The starting design was a nanobody (VHH) of 112 residues, modelled against the divalent-cation tolerance protein CutA from Chlamydiota, or possibly one domain of it.

Target sequence: MSGEMIEIHWTSGSLDEARRISRYLVQERYVACAQIIPWVESIYMWDNKLETAQESKIIFKTRAENYDKIKTAIEQNCKYEVPEITWVKIDGGNKSYMDWLQASTFVEALSH

Starting nanobody sequence: EVQLVESGGGLVQAGGSLRLSCVASGITVSLALLAWYRQPPGNERDWVATIYGDRTAYADSVKGRFTVSRDNAKNTLYLQMNSLEPEDTATYYCWDVLNLIWGQGTLVTVSS

This is the structural model for those sequences.
């Protein structure tokens, strides 16, 4: 599981929040990039009602080892109590891009 | 013009050690995002290690055996390789990740 490159999918209720948290994660090199889809419409059943929400969708490209840190950073700083923070494995890609993803990200480990 | 020149490769017995050097010109090593990659014979290039500021990252296959470092006065990036295994046999490249500049590589052969 560890050592693989992943996409992390985050749904935010606010574009400003999405931008702020994404900039932090990129600047810290915990993600190689953040792609922000500024407007999505989410349709789902909640409490036996059909709901519609206007949200922002963020896709981070990073290494799997960073998921827990990124999840924690989002949960501690976002407005939603239970945001979507899911991930999928990247099974392949063009070599140059994949090289860049690996080289551009760091797992923050405690220095001893 | 940015240039990276690797040296220090050679033939070494399994269990041995080698230190690779990458001398940079046209950039300041202390400010750069630099990485080591290796290309085993007949295979694609694999990420080995990255250094940026005071942070480093390593591929799982080399953790605990390899150390990336730099000498800012000599504008040089290093890779200290210990406990070498035949599977470490490869051409080793340094890479300026942000400028997308590769060195020409230095060959390391680890005999059993």
């Amino acid at each position: 599981m560890s050592g693989e490159m992943i996409e992390i999918h985050w749904t935010s209720g606010s574009l400003d929040e999405a931008r702020r948290i994404s900039r932090y994660l990129v600047q810290e090199r915990y993600v190689a990039c953040a792609q922000i889809i500024p407007w999505v419409e989410s349709i789902y059943m909640w409490d036996n009602k059909l709901e519609t929400a206007q949200e922002s969708k963020i896709i981070f490209k990073t290494r799997a080892e960073n998921y827990d840190k990124i999840k924690t950073a989002i949960e501690q700083n976002c407005k939603y109590e239970v945001p979507e923070i899911t991930w999928v494995k990247i099974d392949g890609g063009n070599k140059s891009y994949m090289d860049w993803l690996q080289a551009s990200t760091f797992v923050e480990a405690l220095s001893h | 013009e940015v240039q990276l020149v690797e040296s220090g490769g050679g033939l070494v017995q399994a269990g041995g050690s080698l230190r690779l050097s990458c001398v940079a010109s046209g950039i300041t090593v202390s400010l750069a995002l630099l990485a080591w990659y290796r290309q085993p014979p007949g295979n694609e290039r694999d990420w080995v290690a990255t250094i940026y500021g005071d942070r480093t990252a390593y591929a799982d296959s080399v953790k605990g055996r390899f150390t990336v470092s730099r000498d800012n006065a000599k504008n040089t990036l290093y890779l200290q390789m210990n406990s070498l295994e035949p599977e470490d046999t490869a051409t080793y490249y340094c890479w300026d990740v942000l400028n997308l500049i590769w060195g020409q590589g230095t060959l390391v052969t680890v005999s059993s």

The nanobody, numbered here sequentially along its chain, lay against a helix near the target's C-terminus and the loop that follows it. Its framework residues Y37, R45 and W47 met target K95, D99, Q102 and R63, while W95 and V97 of CDR3 rested on the helix around target A103. L33 of CDR1 and T50, Y52, R55 and A57 of CDR2 gathered around target F106 in the loop. Binder Y52 also touched target R29, and binder R55 hydrogen-bonded to the backbone of target E28.

All structures and binding outcomes described here came from computation, not from measurement. Each candidate was made from the working design, the best one so far, and compared with it. Replacements always refer to the binder.

The first candidate carried L98E, in CDR3, and its predicted binding was much stronger. The leucine had only grazed target R29, whereas the glutamate formed a salt bridge with it. Pairing a negative charge with the arginine probably outweighed the loss of a contact between binder T50 and target A103. This candidate became the working design.

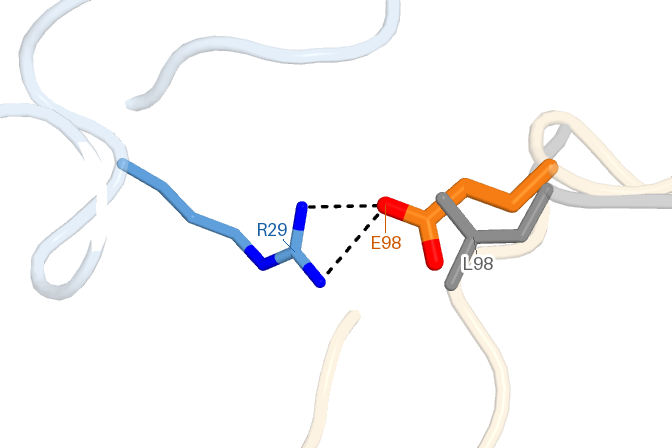
L98E is shown beside target R29, with the old side chain in gray, the new one in orange and target residues in blue. Throughout, dashed lines are the polar contacts of just the one model drawn; only those that persist from model to model count as bonds in the text.

The neighboring replacement V97I was computed to be strongly unfavorable. Isoleucine rested on target A103 just as valine had, but binder W95 lost its contacts with target D99 and W100. The extra methylene group may have been enough to lift the tryptophan away from the helix. Valine was retained.

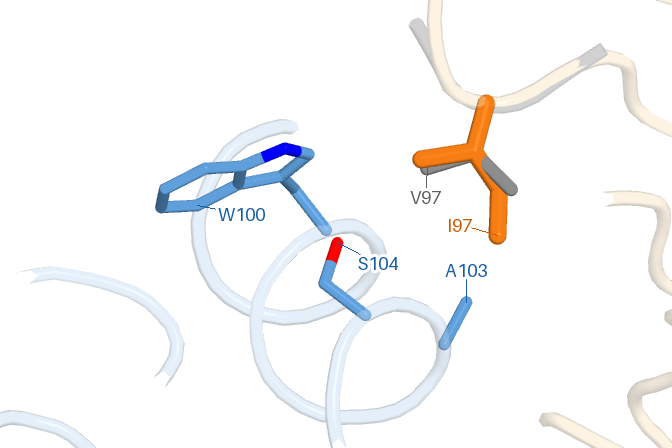
V97I is shown with target W100, A103 and S104.

With L33F/Y52N, spanning CDR1 and CDR2, the modelled interface deteriorated sharply. Phenylalanine kept the leucine's contacts with target S104 and F106 and also reached target R29. Asparagine still touched F106 but gave up the tyrosine's contact with R29, which binder R55 now approached. Either a crowding ring at 33 or a small polar group at 52 could have been responsible, and neither replacement was kept.

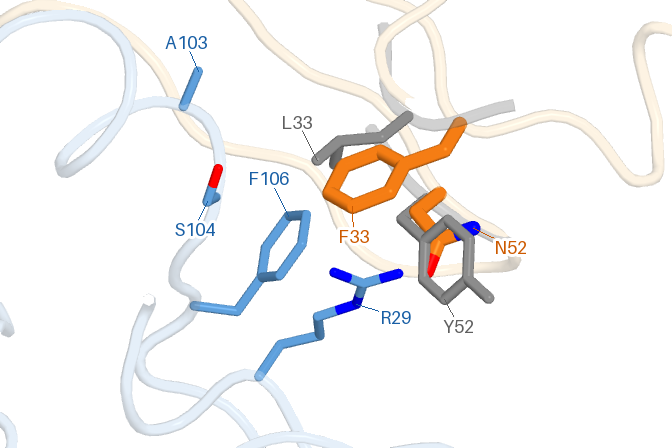
L33F/Y52N is shown with target R29, A103, S104 and F106.

W95H, in CDR3, was predicted to be damaging. The tryptophan had covered target D99, W100 and A103, while the smaller, more polar histidine made no consistent contact. Binder Y37 also lost its hydrogen bond to the backbone of target D99, and binder V97 left target A103. New contacts from binder E44 and D46 to target K95, including a salt bridge, apparently could not make up for the missing indole ring, so tryptophan stayed.

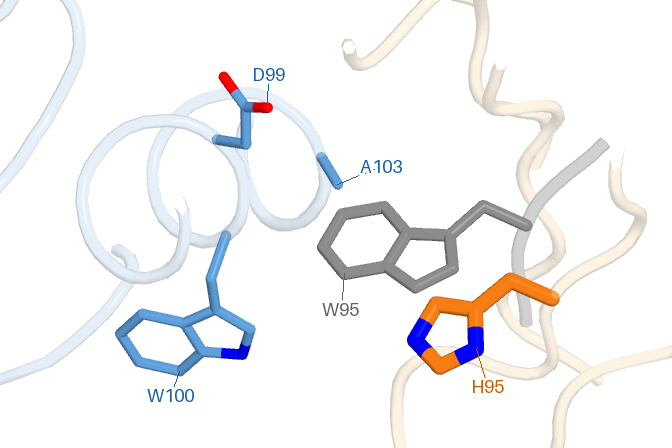
W95H is shown with target D99, W100 and A103.

Predicted binding was much weaker with E98R. The salt bridge to target R29 gave way to two positive side chains lying close together. Attraction had presumably turned into repulsion, which supported the view that charge mattered at this position. The working design kept its glutamate.

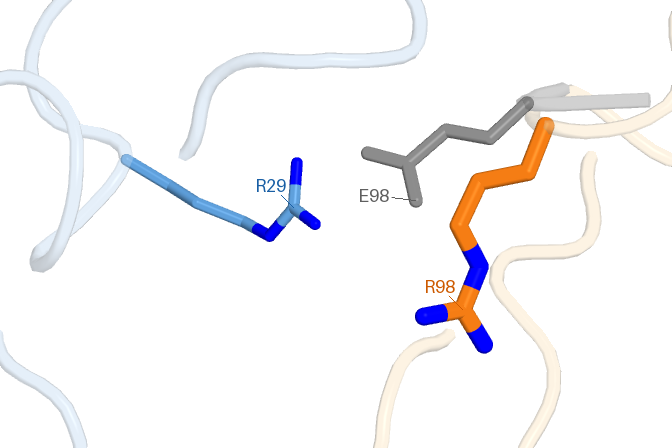
E98R is shown with target R29.

The pair L33N/E98D was computed to be highly unfavorable. The candidate could not be placed reliably on the target, so its contacts could not be read. Asparagine put a polar group where leucine had lain against target S104 and F106, and aspartate kept the negative charge but shortened its reach toward target R29. Their separate effects remained unknown, and both were discarded.

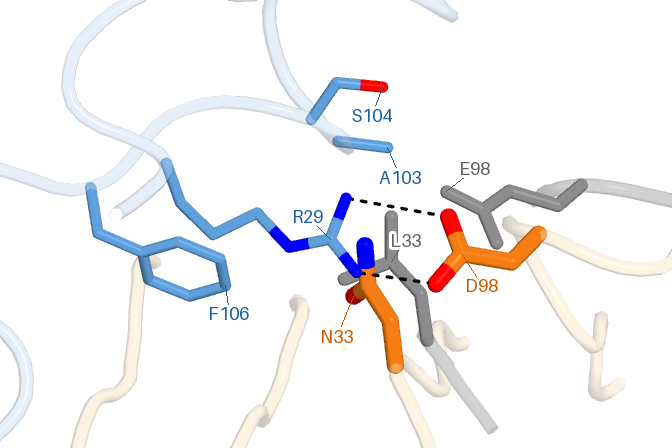
L33N/E98D is shown with target R29, A103, S104 and F106.

Y52F, in CDR2, was predicted to be tolerated, with essentially no change. Phenylalanine lay against target R29 and F106 as tyrosine had, suggesting that the hydroxyl group contributed little. With no gain to carry forward, the working design stayed as it was.

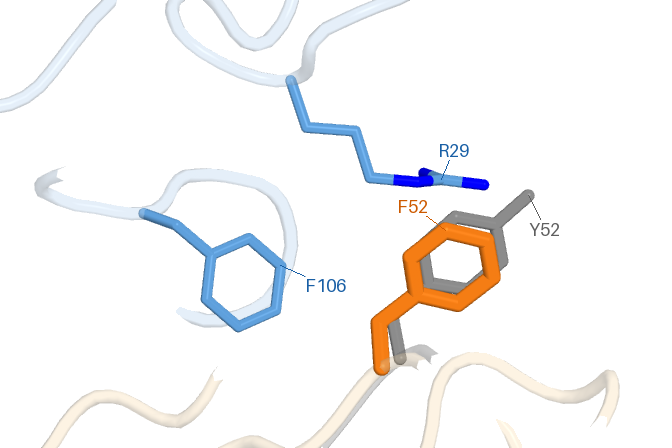
Y52F is shown with target R29 and F106.

The modelled interface deteriorated greatly with R55Y/T56M, also in CDR2. The arginine had hydrogen-bonded to the backbone of target E28 and lain against target F106, which the threonine only brushed. No dependable binding arrangement emerged for the candidate. Losing the long, flexible hydrogen-bond donor was a plausible cause, though the methionine could not be excluded, and the pair was dropped.

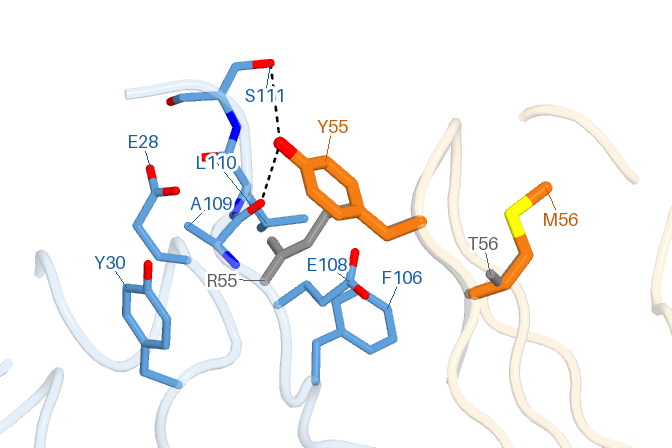
R55Y/T56M is shown with target E28, Y30, F106 and E108 through S111.

Y52F/R55G gave far weaker predicted binding. Here too the position of the nanobody was uncertain. Because Y52F alone had been neutral, the loss pointed to R55G. Glycine has no side chain to reach the backbone of target E28 or to cover target F106, and it may also have loosened the loop. The candidate was set aside.

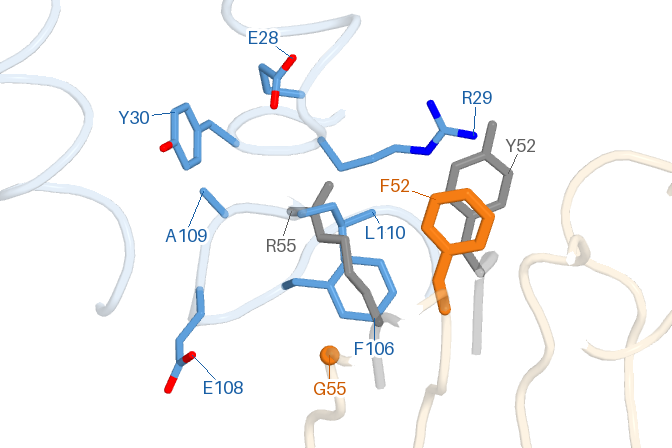
Y52F/R55G is shown with target E28, R29, Y30, F106 and E108 through L110.

Another CDR2 pair, Y52L/A57L, was predicted to be advantageous. Leucine at 52 preserved the contacts with target R29 and F106. At 57, where alanine had touched only F106, leucine also reached target R63 and V107, probably filling space that the methyl group had left open. Binder T50 regained target A103, and binder D60 no longer lay close to the like charge of target E65. Both replacements joined E98 in the working design.

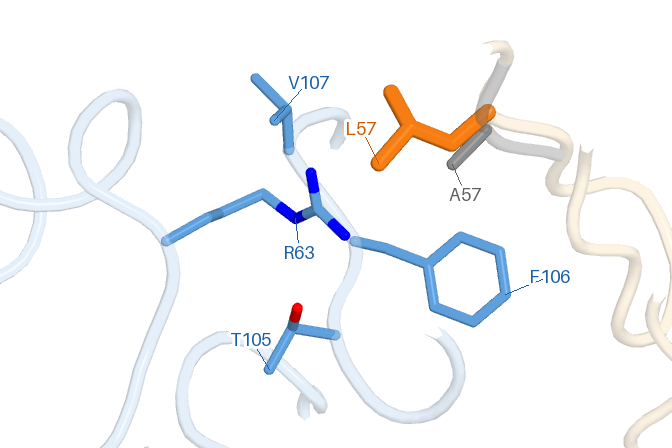
The A57L replacement is shown with target R63, T105, F106 and V107.

T50V/L57Y was computed to be very unfavorable. Valine kept the threonine's contacts with target A103 and F106. Tyrosine left target R63, lay along target F106, V107 and E108, and hydrogen-bonded to the backbone of V107, while binder R55 lost its bond to target E28. The larger ring may have shifted the loop, but the hydroxyl missing at 50 could also have mattered. Despite the new hydrogen bond, the pair was not adopted.

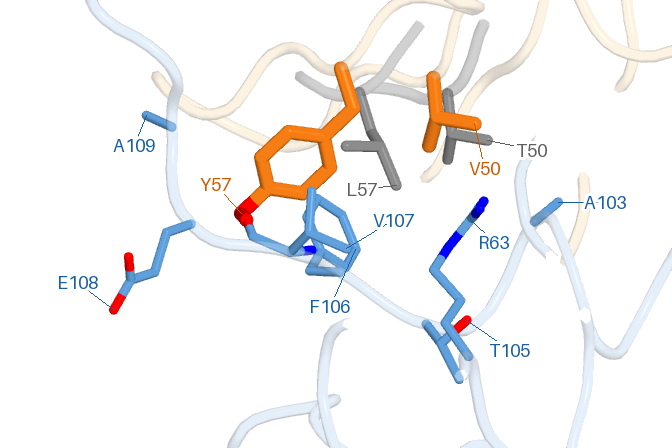
T50V/L57Y is shown with target R63, A103, T105 through A109.

Predicted binding was weaker with L33V. Leucine had sat against target S104 and F106, whereas valine only skimmed target R29 and A103. The shorter side chain seemed unable to reach its former partners, and a new contact between binder R55 and target A109 did not compensate. Leucine was kept.

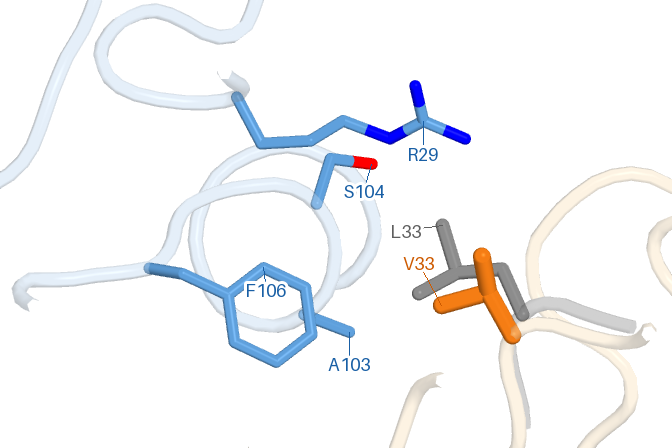
L33V is shown with target R29, A103, S104 and F106.

The combination L33I/T56V was also predicted to be damaging. Isoleucine maintained the contacts with target S104 and F106, while valine lost the threonine's faint touch on F106. Binder L52 and R55 even gained contacts along target E108 to L110. The contacts therefore offered no clear explanation, and neither replacement was carried forward.

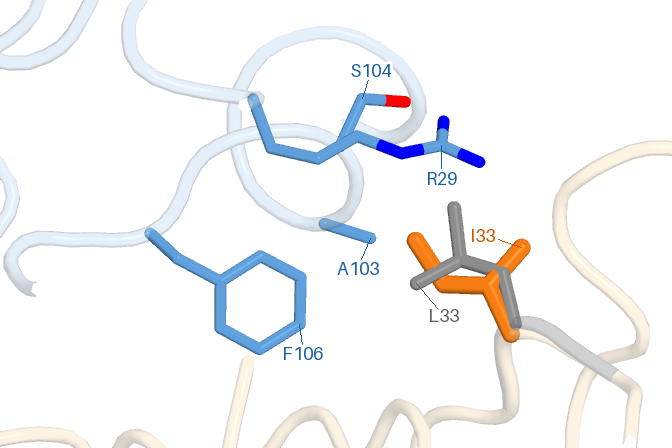
The L33I replacement is shown with target R29, A103, S104 and F106.

The reversion L52Y left predicted binding about the same. Both side chains lay against target R29 and F106. Since this candidate kept L57, it separated the earlier Y52L/A57L pair and indicated that the gain had come mainly from A57L. The working design retained L52.

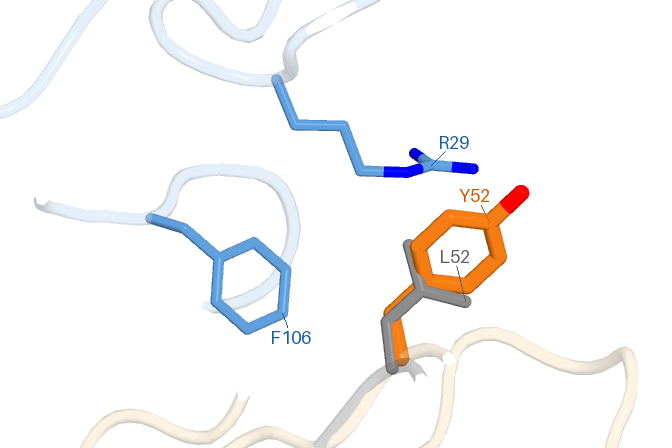
L52Y is shown with target R29 and F106.

With L33Y, the modelled interface deteriorated severely. The leucine's contacts with target S104 and F106 gave way to a model with no trustworthy placement of the nanobody. Taken with the other replacements at 33, this suggested a site sensitive to both size and shape, with too little room for an aromatic ring. Leucine again remained.

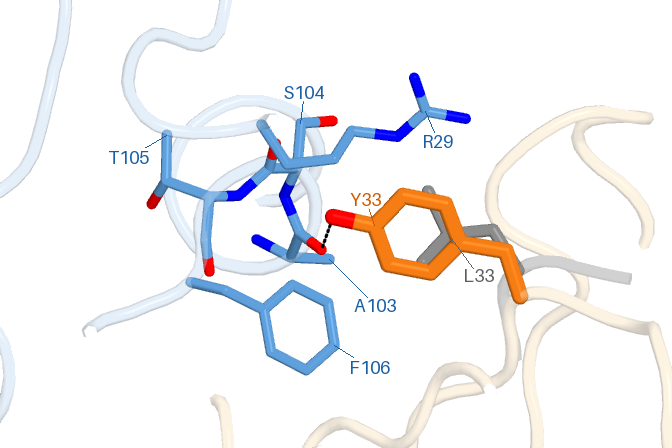
L33Y is shown with target R29, A103, S104, T105 and F106.

E98Y was computed to be unfavorable. Tyrosine still engaged target R29, but through a hydrogen bond instead of a salt bridge. The penalty was smaller than with arginine, as would be expected if a neutral partner avoided repulsion but lacked the attraction of an opposite charge. Glutamate stayed.

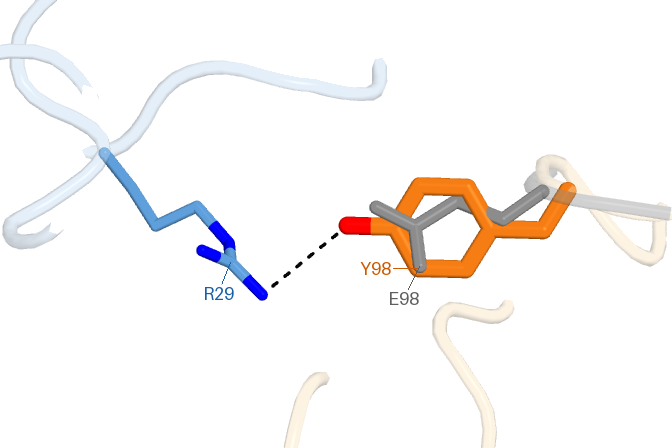
E98Y is shown with target R29.

Predicted binding was much weaker for A35Y/R55V, and the candidate had no reliable position on the target. Alanine 35, in CDR1, had lain just at the edge of target A103, where a tyrosine might not fit. Valine could not reproduce the arginine's hydrogen bond to target E28 and was probably too short to span target F106 and L110. Either change could have caused the loss, and both were rejected.

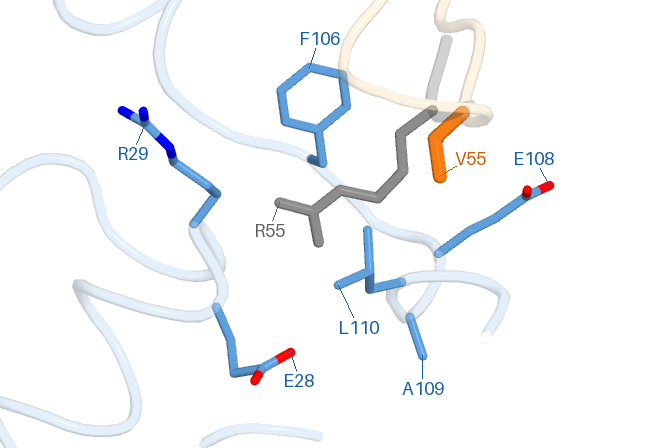
R55V is shown with target E28, R29, F106 and E108 through L110, with the candidate laid onto the working design's pose.

The best design overall was thus the one carrying Y52L/A57L/L98E. Its predicted binding was much stronger than that of the starting design, although its interface was modelled with only moderate confidence.

Final nanobody sequence: EVQLVESGGGLVQAGGSLRLSCVASGITVSLALLAWYRQPPGNERDWVATILGDRTLYADSVKGRFTVSRDNAKNTLYLQMNSLEPEDTATYYCWDVENLIWGQGTLVTVSS

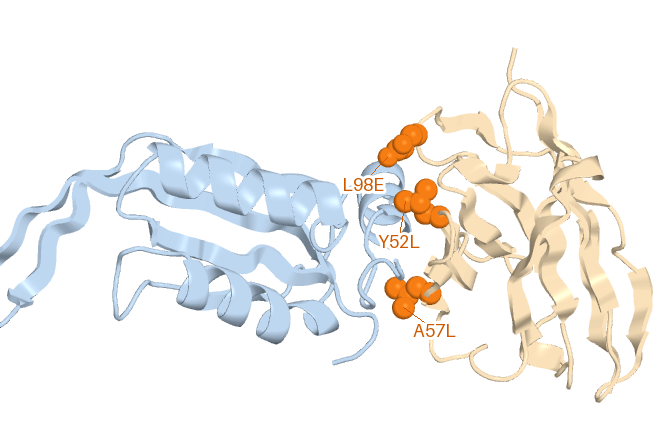
The whole final complex is shown with the target in pale blue, the binder in pale orange and the side chains that differ from the start as orange spheres.

For this target, the predictions favored a negative charge opposite R29, supplied by glutamate at binder position 98. They also favored closely fitted, largely nonpolar side chains around target F106: leucine at 33, leucine at 57 reaching toward target R63 and V107, and leucine, phenylalanine or tyrosine at the more permissive position 52. Against the target helix, they favored a broad tryptophan at 95 and a compact valine at 97. Arginine at 55, bonded to the backbone of target E28, appeared worth preserving, since every candidate without it fared much worse, although each had a second replacement. Binder Y37, R45 and W47 also met the helix, but alternatives to them were not tested.

The predictions argued against a positive charge at 98 or a return to a neutral residue there, a smaller polar ring at 95, extra bulk at 97, and either a shorter side chain or an aromatic one at 33. Added contacts alone did not ensure a better modelled interface. The favored replacements complemented a target charge or filled nearby space while leaving the main existing contacts in place.